The target is a sulfurtransferase TusA family protein from a Pseudomonadota bacterium, and the sequence shown may be one domain of it. The binder is an antibody Fv, with a heavy chain (HC) and a light chain (LC). All structures and binding outcomes on this page are computed, not measured.

Target sequence: MARTERAAQTLDMKGMNCPMPLIWARNMMEIMEPGESIEVLATDPGTIRDFKVYAKSAGHELVNWSETRGLITILLKKGAA

Starting binder, HC then LC: VH: QVQLVQSGAEVKKPGSSVKVSCKASGGKISNLVLSWVRQAPGQGLEWMGWIFAILGTTNYAQKFQGRVIITADESSNTAYMELNSLKSEDTAVYYCAKNEKGFRISPGGTSDIIFGIWGQGTMVTVSS VL: DIVLTQTPLSLPVSLGDQASISCRSSQSLLDSNGNNYLHWYLQKPGQSPKLLIYKASNRYSGVPDRFSGSGSGTDFTLKISRVEAEDLGVYFCSQGLYTAPVTFGAGTKLELK

The two are predicted to dock like this:
């Protein structure tokens, strides 16, 4: 399940409630090139579902995610669309 | 390759304000984490704050909180640093500097900071 | 705030000398990933600072291999194996640890005897 792909940027959204992690990630995706990845750190439990929905609807790839002791880590890759 | 070109030298009176510009080429200003750093004559370097316009976020060093305003204008591809209520100790060369890629950034205003590209500097002299 | 203490503050040299500049941090600059967020800049007379070494030991693009950085945690060193005229100026260490405000050392002036 774990991947070795590394993000070009990291958004530290710990302590931010939904939908702030998604809003910030969406804004970053606008300036990224297809195939580039961003790492998002979060603590709001709803973040994983938000990013799953966003990746599918926007045509991005949710490469990997984890949740350990309340820390959520998401690796999101910009799609071609 | 990003280049940063700053506005010219300024002479100001105590109590006034200065607004220094930093124009980017070879990249969009809104896509940069851009800091302002100053250097008083014969002194070391002092970080003032940064802006990351694509995320609508700024961070100011506590010393300058309330006196400094950092902004960016996408249409002119230019960032600005405005310092208010000037005193003689604000006499310095003011630099804009671009952070290197691979940084971490937060809404709380912390970021990994490595200054790879610097503007040429703007001398601001505050005297009566 | 993290205080960076550079020694010496002035370093007189002859061309071709080896030079060594120390930077000591009031707290560890080693992050959980094993990176030391200590960077070195050179400011030549009349110029803006330029990045030489980032994350303690990595040479920035275009920096000659006579420059090397070492150290970990709180103690860091910049070395120049053979000083050239273009190396003269003021050297600053800086920390960019993501949890602290950026701070700089006071500088070390590398100058001819």
């Amino acid at each position: 399940m774990a991947r070795t792909e590394r993000a070009a940027q990291t958004l530290d959204m710990k302590g931010m409630n939904c939908p702030m992690p998604l809003i910030w990630a969406r804004n970053m995706m606008e300036i990224m090139e297809p195939g580039e990845s961003i790492e998002v750190l979060a603590t709001d439990p709803g973040t994983i579902r938000d990013f799953k929905v966003y990746a599918k609807s926007a045509g991005h790839e949710l490469v990997n995610w984890s949740e350990t002791r309340g820390l959520i880590t998401i690796l999101l890759k910009k799609g071609a669309a | 390759q990003v280049q940063l070109v700053q506005s010219g030298a300024e002479v100001k009176k105590p109590g006034s304000s200065v607004k220094v510009s930093c124009k980017a080429s070879g990249g969009k200003i809104s896509n940069l984490v851009l800091s302002w750093v100053r250097q008083a004559p014969g002194q070391g370097l002092e970080w003032m704050g940064w802006i990351f316009a694509i995320l609508g976020t700024t961070n100011y060093a506590q010393k300058f909180q309330g006196r400094v305003i950092i902004t960016a204008d996408e249409s002119s591809n230019t960032a600005y640093m405005e310092l208010n209520s000037l005193k003689s100790e604000d006499t310095a060369v003011y630099y804009c500097a671009k952070n290197e890629k691979g940084f971490r950034i937060s809404p709380g205003g912390t970021s990994d900071i490595i200054f790879g590209i610097w503007g040429q500097g703007t001398m601001v002299t505050v005297s009566s | 705030d993290i205080v960076l203490t550079q020694t010496p503050l002035s370093l007189p040299v002859s061309l071709g000398d080896q030079a060594s500049i120390s930077c000591r941090s009031s707290q560890s600059l080693l992050d959980s990933n094993g990176n030391n967020y200590l960077h070195w800049y050179l400011q030549k007379p009349g110029q803006s600072p330029k990045l030489l070494i980032y994350k303690a030991s990595n040479r920035y693009s275009g920096v000659p291999d006579r420059f090397s950085g070492s150290g970990s945690g709180t103690d860091f060193t910049l070395k120049i194996s053979r000083v050239e005229a273009e190396d003269l100026g003021v050297y600053f260490c800086s920390q960019g640890l993501y949890t602290a405000p950026v701070t700089f050392g006071a500088g070390t002036k590398l100058e001819l005897k």

Residues are numbered sequentially along each chain as shown. The target site combines a strand stretch (Gln9 to Asp12, plus Glu36 and Leu41), a helical face (Trp24, Asn27, Met28, Glu30, Ile31) and loop residues (Ala8, Met13, Lys14, Met16, Glu33). It therefore offers exposed strand backbone, a greasy patch around Trp24 and Met28, and several acids. The starting binder has no confident modelled pose, so its contacts can't be described. Each mutant below is compared with the incumbent, the best design so far.

### F52W + F103T + I105Q

Evaluated F52W + F103T + I105Q, all in HC. This binder is predicted to bind more weakly than the incumbent, which stays the starting design. Residue 52 is in CDR-H2; 103 and 105 are in CDR-H3. The edits enlarge one aromatic and replace two greasy side chains with polar ones. Neither design has a reliable pose, so there are no contacts to explain the result.

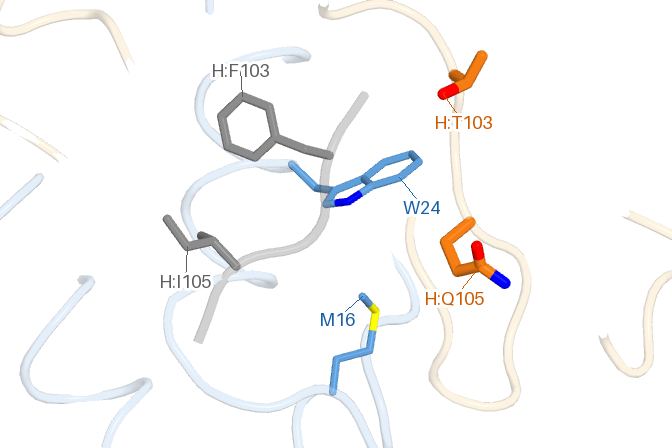
HC I105Q and F103T near target Met16 and Trp24, with the old binder laid onto the new pose; old side chains are gray, new ones orange and target residues blue. In every panel, a dashed line is a polar contact in that particular model; the discussion ignores those that don't recur across predictions.

### S30R + F103Y

S30R + F103Y in HC was evaluated for its effect on binding to the target, and the predicted call is favorable. The mutant becomes the incumbent. A confident pose now appears. In CDR-H1, Arg30 forms a salt bridge with target Glu30. In CDR-H3, Tyr103 rests against target Gln9 and Met28, while its backbone hydrogen-bonds with the backbone of Thr10. Opposite charges plausibly help at position 30, but the edits arrive together and their shares can't be separated.

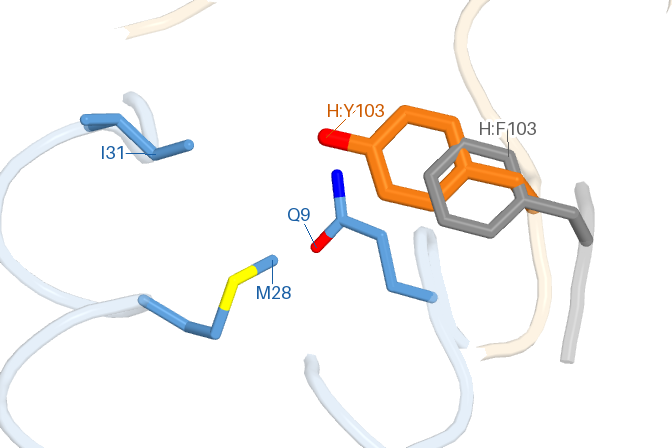
HC F103Y beside target Gln9, Met28 and Ile31.

### R30S + K101I + R104Y

If I had to sum up R30S + K101I + R104Y in a word, it'd be worse, and by a large predicted margin. The incumbent stays. In its pose, HC Arg30 pairs with target Glu30, HC Lys101 pairs with target Glu36, and HC Arg104 lies against target Thr10. The mutant has no dependable pose. All three edits remove a positive charge facing a site with several acids, which probably hurts, though the loss can't be assigned to any one of them.

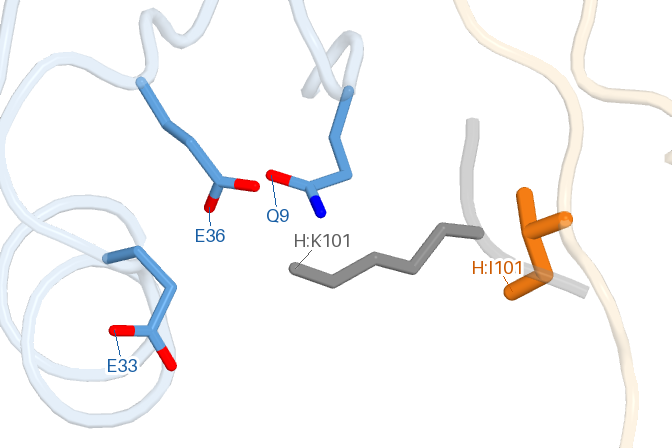
HC K101I, laid onto the earlier design's pose, near target Gln9, Glu33 and Glu36.

### I54V + R104P + P107S

Evaluated I54V + R104P + P107S in HC. This binder is predicted to bind much more weakly than the incumbent, which is kept. Before the edits, Ile54 in CDR-H2 touches target Asn27, Arg104 touches Thr10, and Pro107 in CDR-H3 sits among Met13, Met16 and Trp24. None of these contacts can be confirmed afterwards, because the pose is lost. Serine is smaller and more polar than proline, a likely poor match for that greasy corner, but the trial doesn't isolate it.

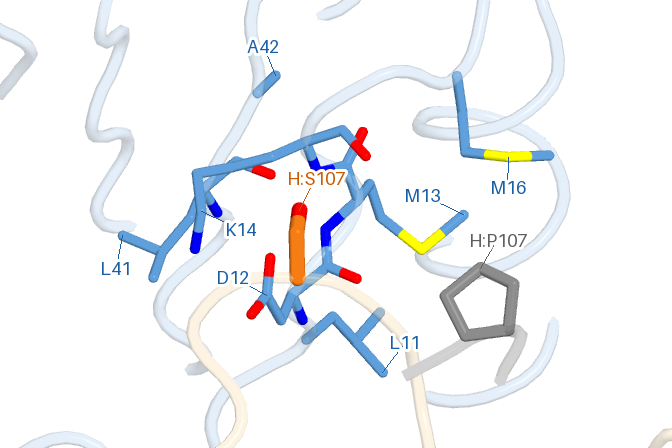
HC P107S, laid onto the earlier design's pose, near target Leu11, Asp12, Met13, Lys14, Met16, Leu41 and Ala42.

### S106M

S106M in HC was evaluated for its effect on binding to the target, and the predicted call is unfavorable. The incumbent stays. Ser106, in CDR-H3, lies against target Asp12. With methionine there, the model no longer gives a confident pose. A likely reason is that a long, nonpolar side chain suits a spot beside an acid less well than a small polar one.

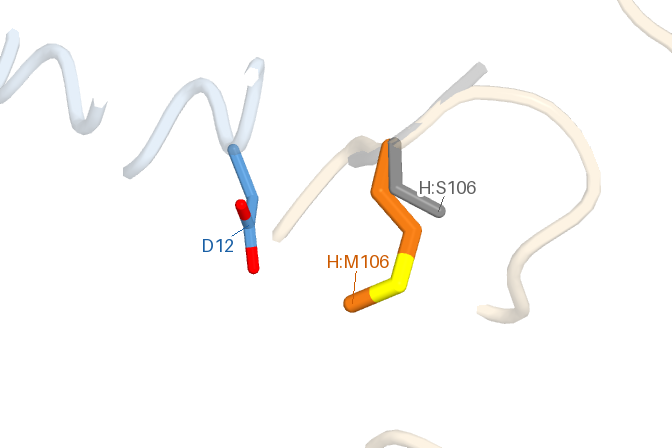
HC S106M beside target Asp12.

### Y103F + R104Y + G108D

If I had to sum up Y103F + R104Y + G108D in a word, it'd be worse, again by a large predicted margin. The incumbent carries on. Its HC Tyr103 touches target Gln9 and Met28 and shares a backbone hydrogen bond with Thr10; Arg104 also touches Thr10, while Gly108 has no steady target contact. The mutant's pose isn't confident. G108D adds negative charge to a binder facing several acids, a plausible handicap, but any of the edits could be responsible.

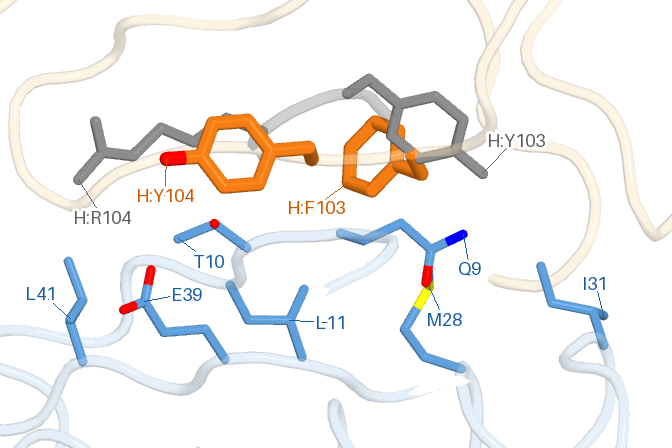
HC Y103F and R104Y, laid onto the earlier design's pose, near target Gln9, Thr10, Leu11, Met28, Ile31, Glu39 and Leu41.

### T57M + I105L + T110I

Evaluated T57M + I105L + T110I in HC. This binder is predicted to bind more strongly than the incumbent and replaces it. Residue 105 keeps its backbone hydrogen bonds with target Thr10 and Asp12, and as leucine it also reaches Leu11, Trp24 and Met28. Met57, in CDR-H2, stays against Trp24 as Thr57 did; residue 110 has no steady contact before or after. Nearby, HC Arg104 gains a salt bridge with Asp12, although it also lies near the positive Lys14. HC Leu55 gains Asn27 and loses Met28. The added greasy contact at 105 may help, but the gain belongs to the set.

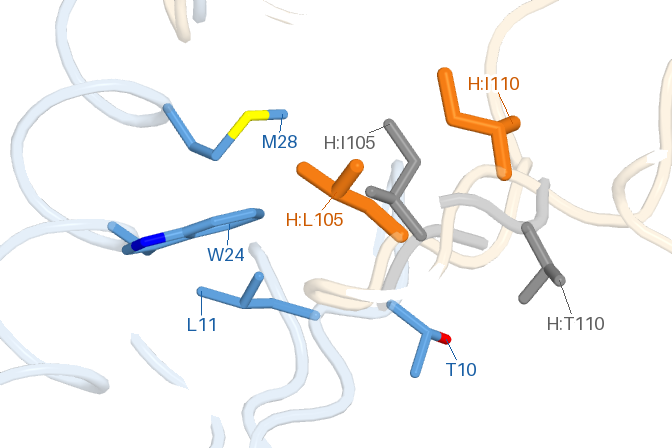
HC I105L and T110I near target Thr10, Leu11, Trp24 and Met28.

### L105G

L105G in HC was evaluated for its effect on binding to the target, and the predicted call is strongly unfavorable. The incumbent stays. Leu105 fills space against target Leu11, Trp24 and Met28 while its backbone bonds with Thr10 and Asp12. Glycine has no side chain to fill that greasy patch, and the confident pose disappears. As a single edit, this ties the large predicted loss directly to replacing Leu105, most likely through the missing bulk.

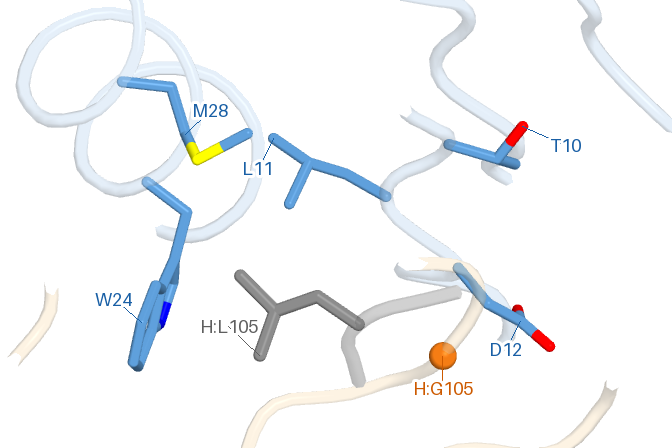
HC L105G near target Thr10, Leu11, Asp12, Trp24 and Met28.

### F52W + Y103F

If I had to sum up F52W + Y103F in a word, it'd be worse, with a large predicted drop. The incumbent is retained. HC Phe52 lies against target Met28 and Ile31, and HC Tyr103 against Gln9 and Met28, with its backbone bonded to Thr10. The mutant has no confident pose to compare. Y103F removes a polar hydroxyl near polar Gln9, which may matter, but F52W changes at the same time.

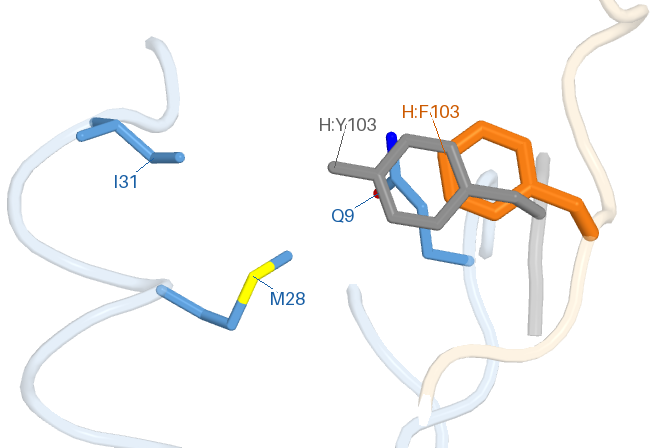
HC Y103F near target Gln9, Met28 and Ile31.

### D112G

Evaluated D112G in HC. This binder is predicted to bind more strongly than the incumbent, and it takes over. Residue 112 is in CDR-H3 but makes no steady target contact as aspartate or as glycine. The contacts therefore don't explain the gain. Losing a negative charge could suit a site with several acids, though that is only a possibility.

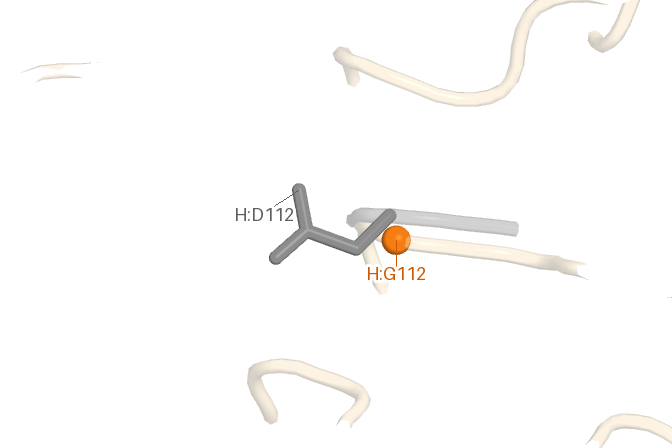
HC D112G, with no target residue close enough to be drawn.

### N31F + P107M

N31F + P107M in HC was evaluated for its effect on binding to the target, and the predicted call is unfavorable. The incumbent stays. In CDR-H1, Asn31 touches target Ile31; Phe31 touches both Glu30 and Ile31. In CDR-H3, Pro107 touches Met13, Met16 and Trp24, while Met107 keeps only the last two. More contact at one position doesn't rescue the pair. The lost Met13 contact may contribute, but the edits aren't separated.

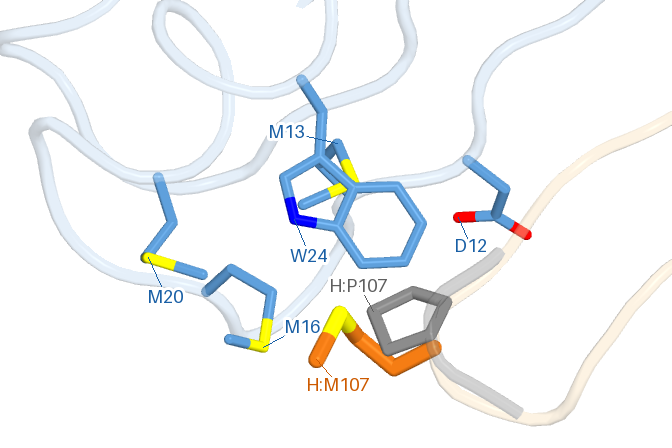
HC P107M near target Asp12, Met13, Met16, Met20 and Trp24.

### R104A

If I had to sum up R104A in a word, it'd be worse, as predicted. The incumbent keeps its place. HC Arg104 touches target Thr10 and forms a salt bridge with Asp12, despite sitting near the like-charged Lys14. Ala104 still touches Thr10 but can't form the salt bridge. Since this edit stands alone, the simplest reading is that the attraction to Asp12 is worth more than the relief from Lys14.

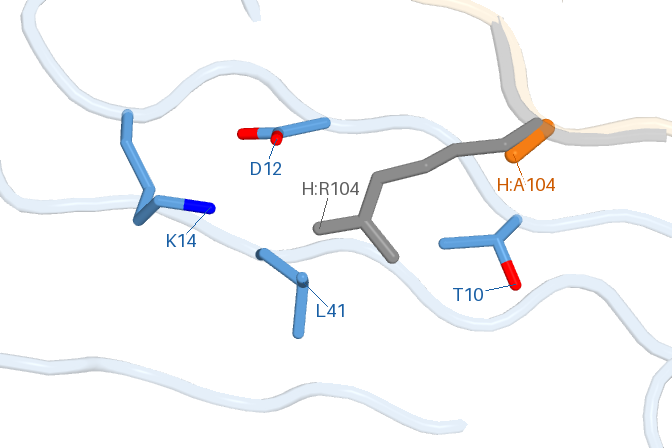
HC R104A near target Thr10, Asp12, Lys14 and Leu41.

### L55F

Evaluated L55F in HC. This binder is predicted to bind far more strongly than the incumbent and becomes the new one. Leu55, in CDR-H2, touches target Trp24 and Asn27; Phe55 covers those and Met28 too. The backbones of HC Gly102 and Tyr103 also gain hydrogen bonds to Gln9, while HC Phe52 and Tyr103 give up their contacts with Met28. A larger, aromatic side chain probably suits the greasy Trp24 and Met28 surface better.

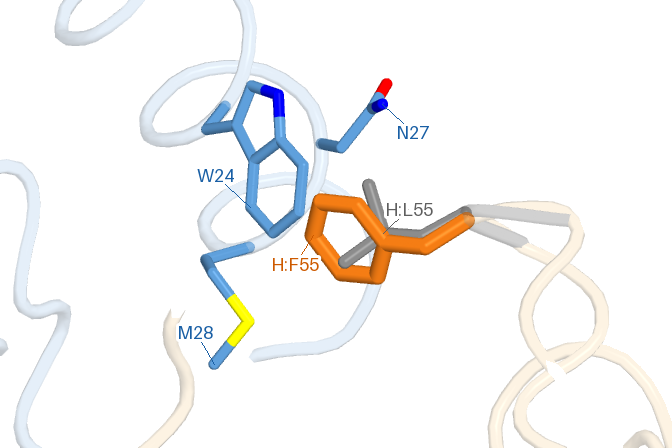
HC L55F near target Trp24, Asn27 and Met28.

### G102T + L105R

G102T + L105R in HC was evaluated for its effect on binding to the target, and the predicted call is strongly unfavorable. The incumbent stays. Gly102 bonds through its backbone with target Ala8 and Gln9; Leu105 bonds through its backbone with Thr10 and Asp12 and lies against Leu11 and Trp24. No confident pose survives. Arginine's charge is a likely mismatch for the greasy contacts at 105, but G102T may contribute as well.

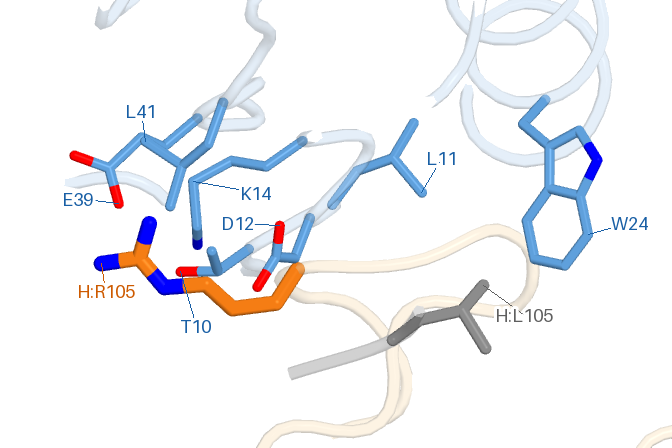
HC L105R, laid onto the earlier design's pose, near target Thr10, Leu11, Asp12, Lys14, Trp24, Glu39 and Leu41.

### F52W + Y103N

If I had to sum up F52W + Y103N in a word, it'd be worse, by a wide predicted margin. The incumbent remains. HC Trp52 touches target Met28 as well as Ile31, which Phe52 already reached. Asn103 keeps the backbone bond with Thr10 but loses both the side-chain contact and the backbone bond to Gln9; HC Gly102 loses its bond to Gln9 too. The smaller, non-aromatic asparagine probably covers Gln9 less well, though the pair is tested together.

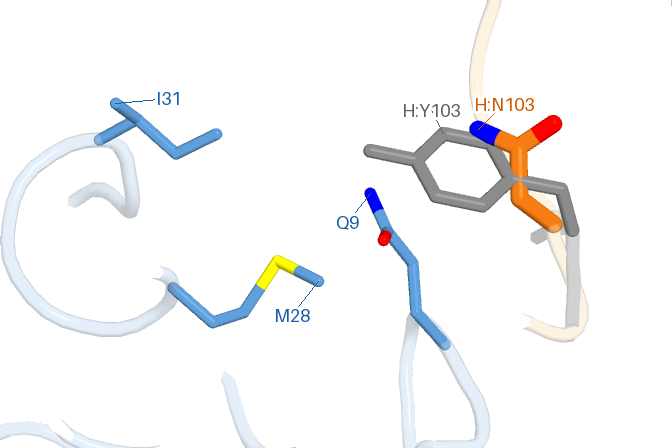
HC Y103N near target Gln9, Met28 and Ile31.

### L105Y

Evaluated L105Y in HC. This binder is predicted to bind much more weakly than the incumbent, which is kept. Tyr105 preserves the backbone bonds with target Thr10 and Asp12, but its side chain touches Gln9 and Met28 instead of Leu11 and Trp24. HC Gly102 and Tyr103 lose their backbone bonds to Gln9, and Tyr103 its side-chain contact there. Tyrosine is probably too bulky to replace leucine without disturbing its neighbors.

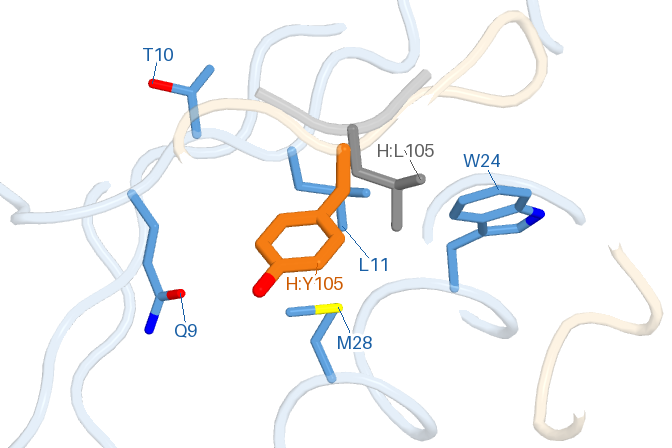
HC L105Y near target Gln9, Thr10, Leu11, Trp24 and Met28.

### A53P

A53P in HC was evaluated for its effect on binding to the target, and the predicted call is neutral. The incumbent stays. Residue 53 is in CDR-H2 and has no steady target contact as alanine or as proline, which fits the lack of a clear change.

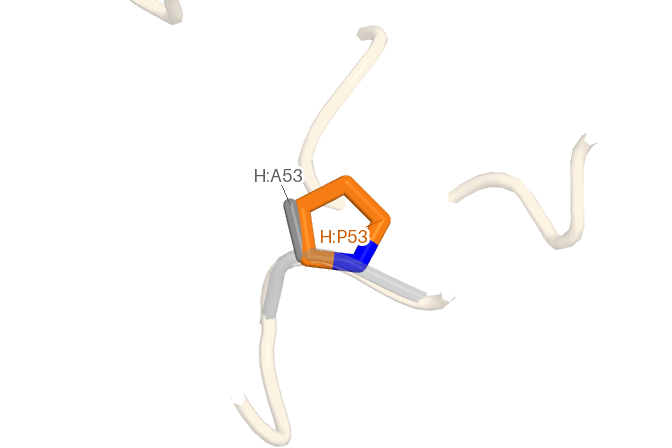
HC A53P, with no target residue close enough to be drawn.

### F55H + R104K + S106V

If I had to sum up F55H + R104K + S106V in a word, it'd be worse, by a large predicted margin. The incumbent stands. All three HC positions keep their direct contacts: His55 with target Trp24, Asn27 and Met28; Lys104 with Thr10 and Asp12, including the salt bridge, still near Lys14; Val106 with Asp12. Elsewhere, HC Phe52 and Tyr103 gain Met28, but Lys101 loses its contact with Gln9, and Gly102 and Tyr103 lose their backbone bonds to it. Histidine is more polar than phenylalanine, a possible weakness on a greasy surface, but the contacts don't single out a culprit.

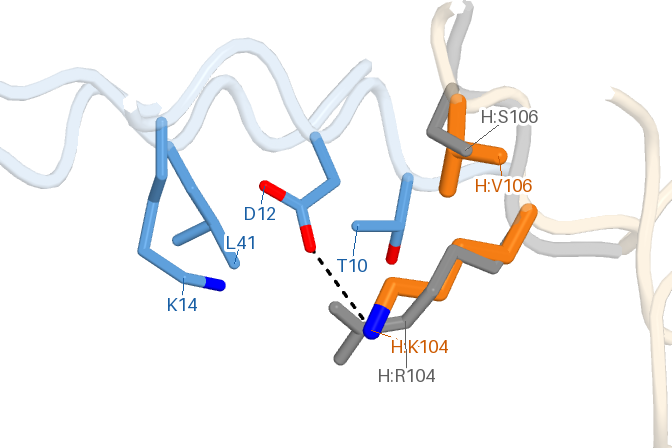
HC R104K and S106V near target Thr10, Asp12, Lys14 and Leu41.

### What this target wants from a binder

The best design overall is the L55F mutant, which also carries S30R, F103Y, T57M, I105L, T110I and D112G. It is predicted to bind far more strongly than the starting design.

Final binder, HC then LC: VH: QVQLVQSGAEVKKPGSSVKVSCKASGGKIRNLVLSWVRQAPGQGLEWMGWIFAIFGMTNYAQKFQGRVIITADESSNTAYMELNSLKSEDTAVYYCAKNEKGYRLSPGGISGIIFGIWGQGTMVTVSS VL: DIVLTQTPLSLPVSLGDQASISCRSSQSLLDSNGNNYLHWYLQKPGQSPKLLIYKASNRYSGVPDRFSGSGSGTDFTLKISRVEAEDLGVYFCSQGLYTAPVTFGAGTKLELK

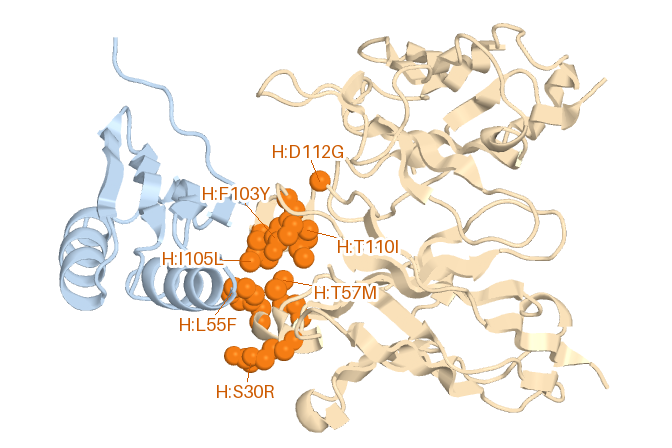
The whole final complex, with the target pale blue, the binder pale orange and the side chains that differ from the start shown as orange spheres.

The modelled interface rests on HC, mostly CDR-H3 with support from CDR-H1 and CDR-H2. The predictions favor a CDR-H3 whose backbone, from Gly102 to Leu105, bonds along target Ala8 to Asp12. Position 105 has the clearest demand: leucine, against Leu11 and Trp24. Glycine and tyrosine are each predicted to be much worse there alone, and arginine is in a pair.

At position 55, the predictions favor a large aromatic over leucine, facing Trp24, Asn27 and Met28; histidine looks doubtful but is tested only in company. At 104, they favor a positive charge to meet Asp12. Alanine is worse on its own, while lysine keeps the salt bridge but belongs to a losing set. Arg30 and Lys101 offer similar pairings with Glu30 and Glu36, though neither is tested alone.

Small, polar Ser106 is favored beside Asp12 over methionine. Tyr103 and Pro107 look worth keeping, with less certainty, because their replacements always come with other edits. Away from direct contact, D112G is predicted to help for reasons the contacts don't show, and A53P changes little. Overall, the predictions advise against hollowing out or charging the greasy center, removing positive charges that face acids, and judging an edit by its own contacts alone.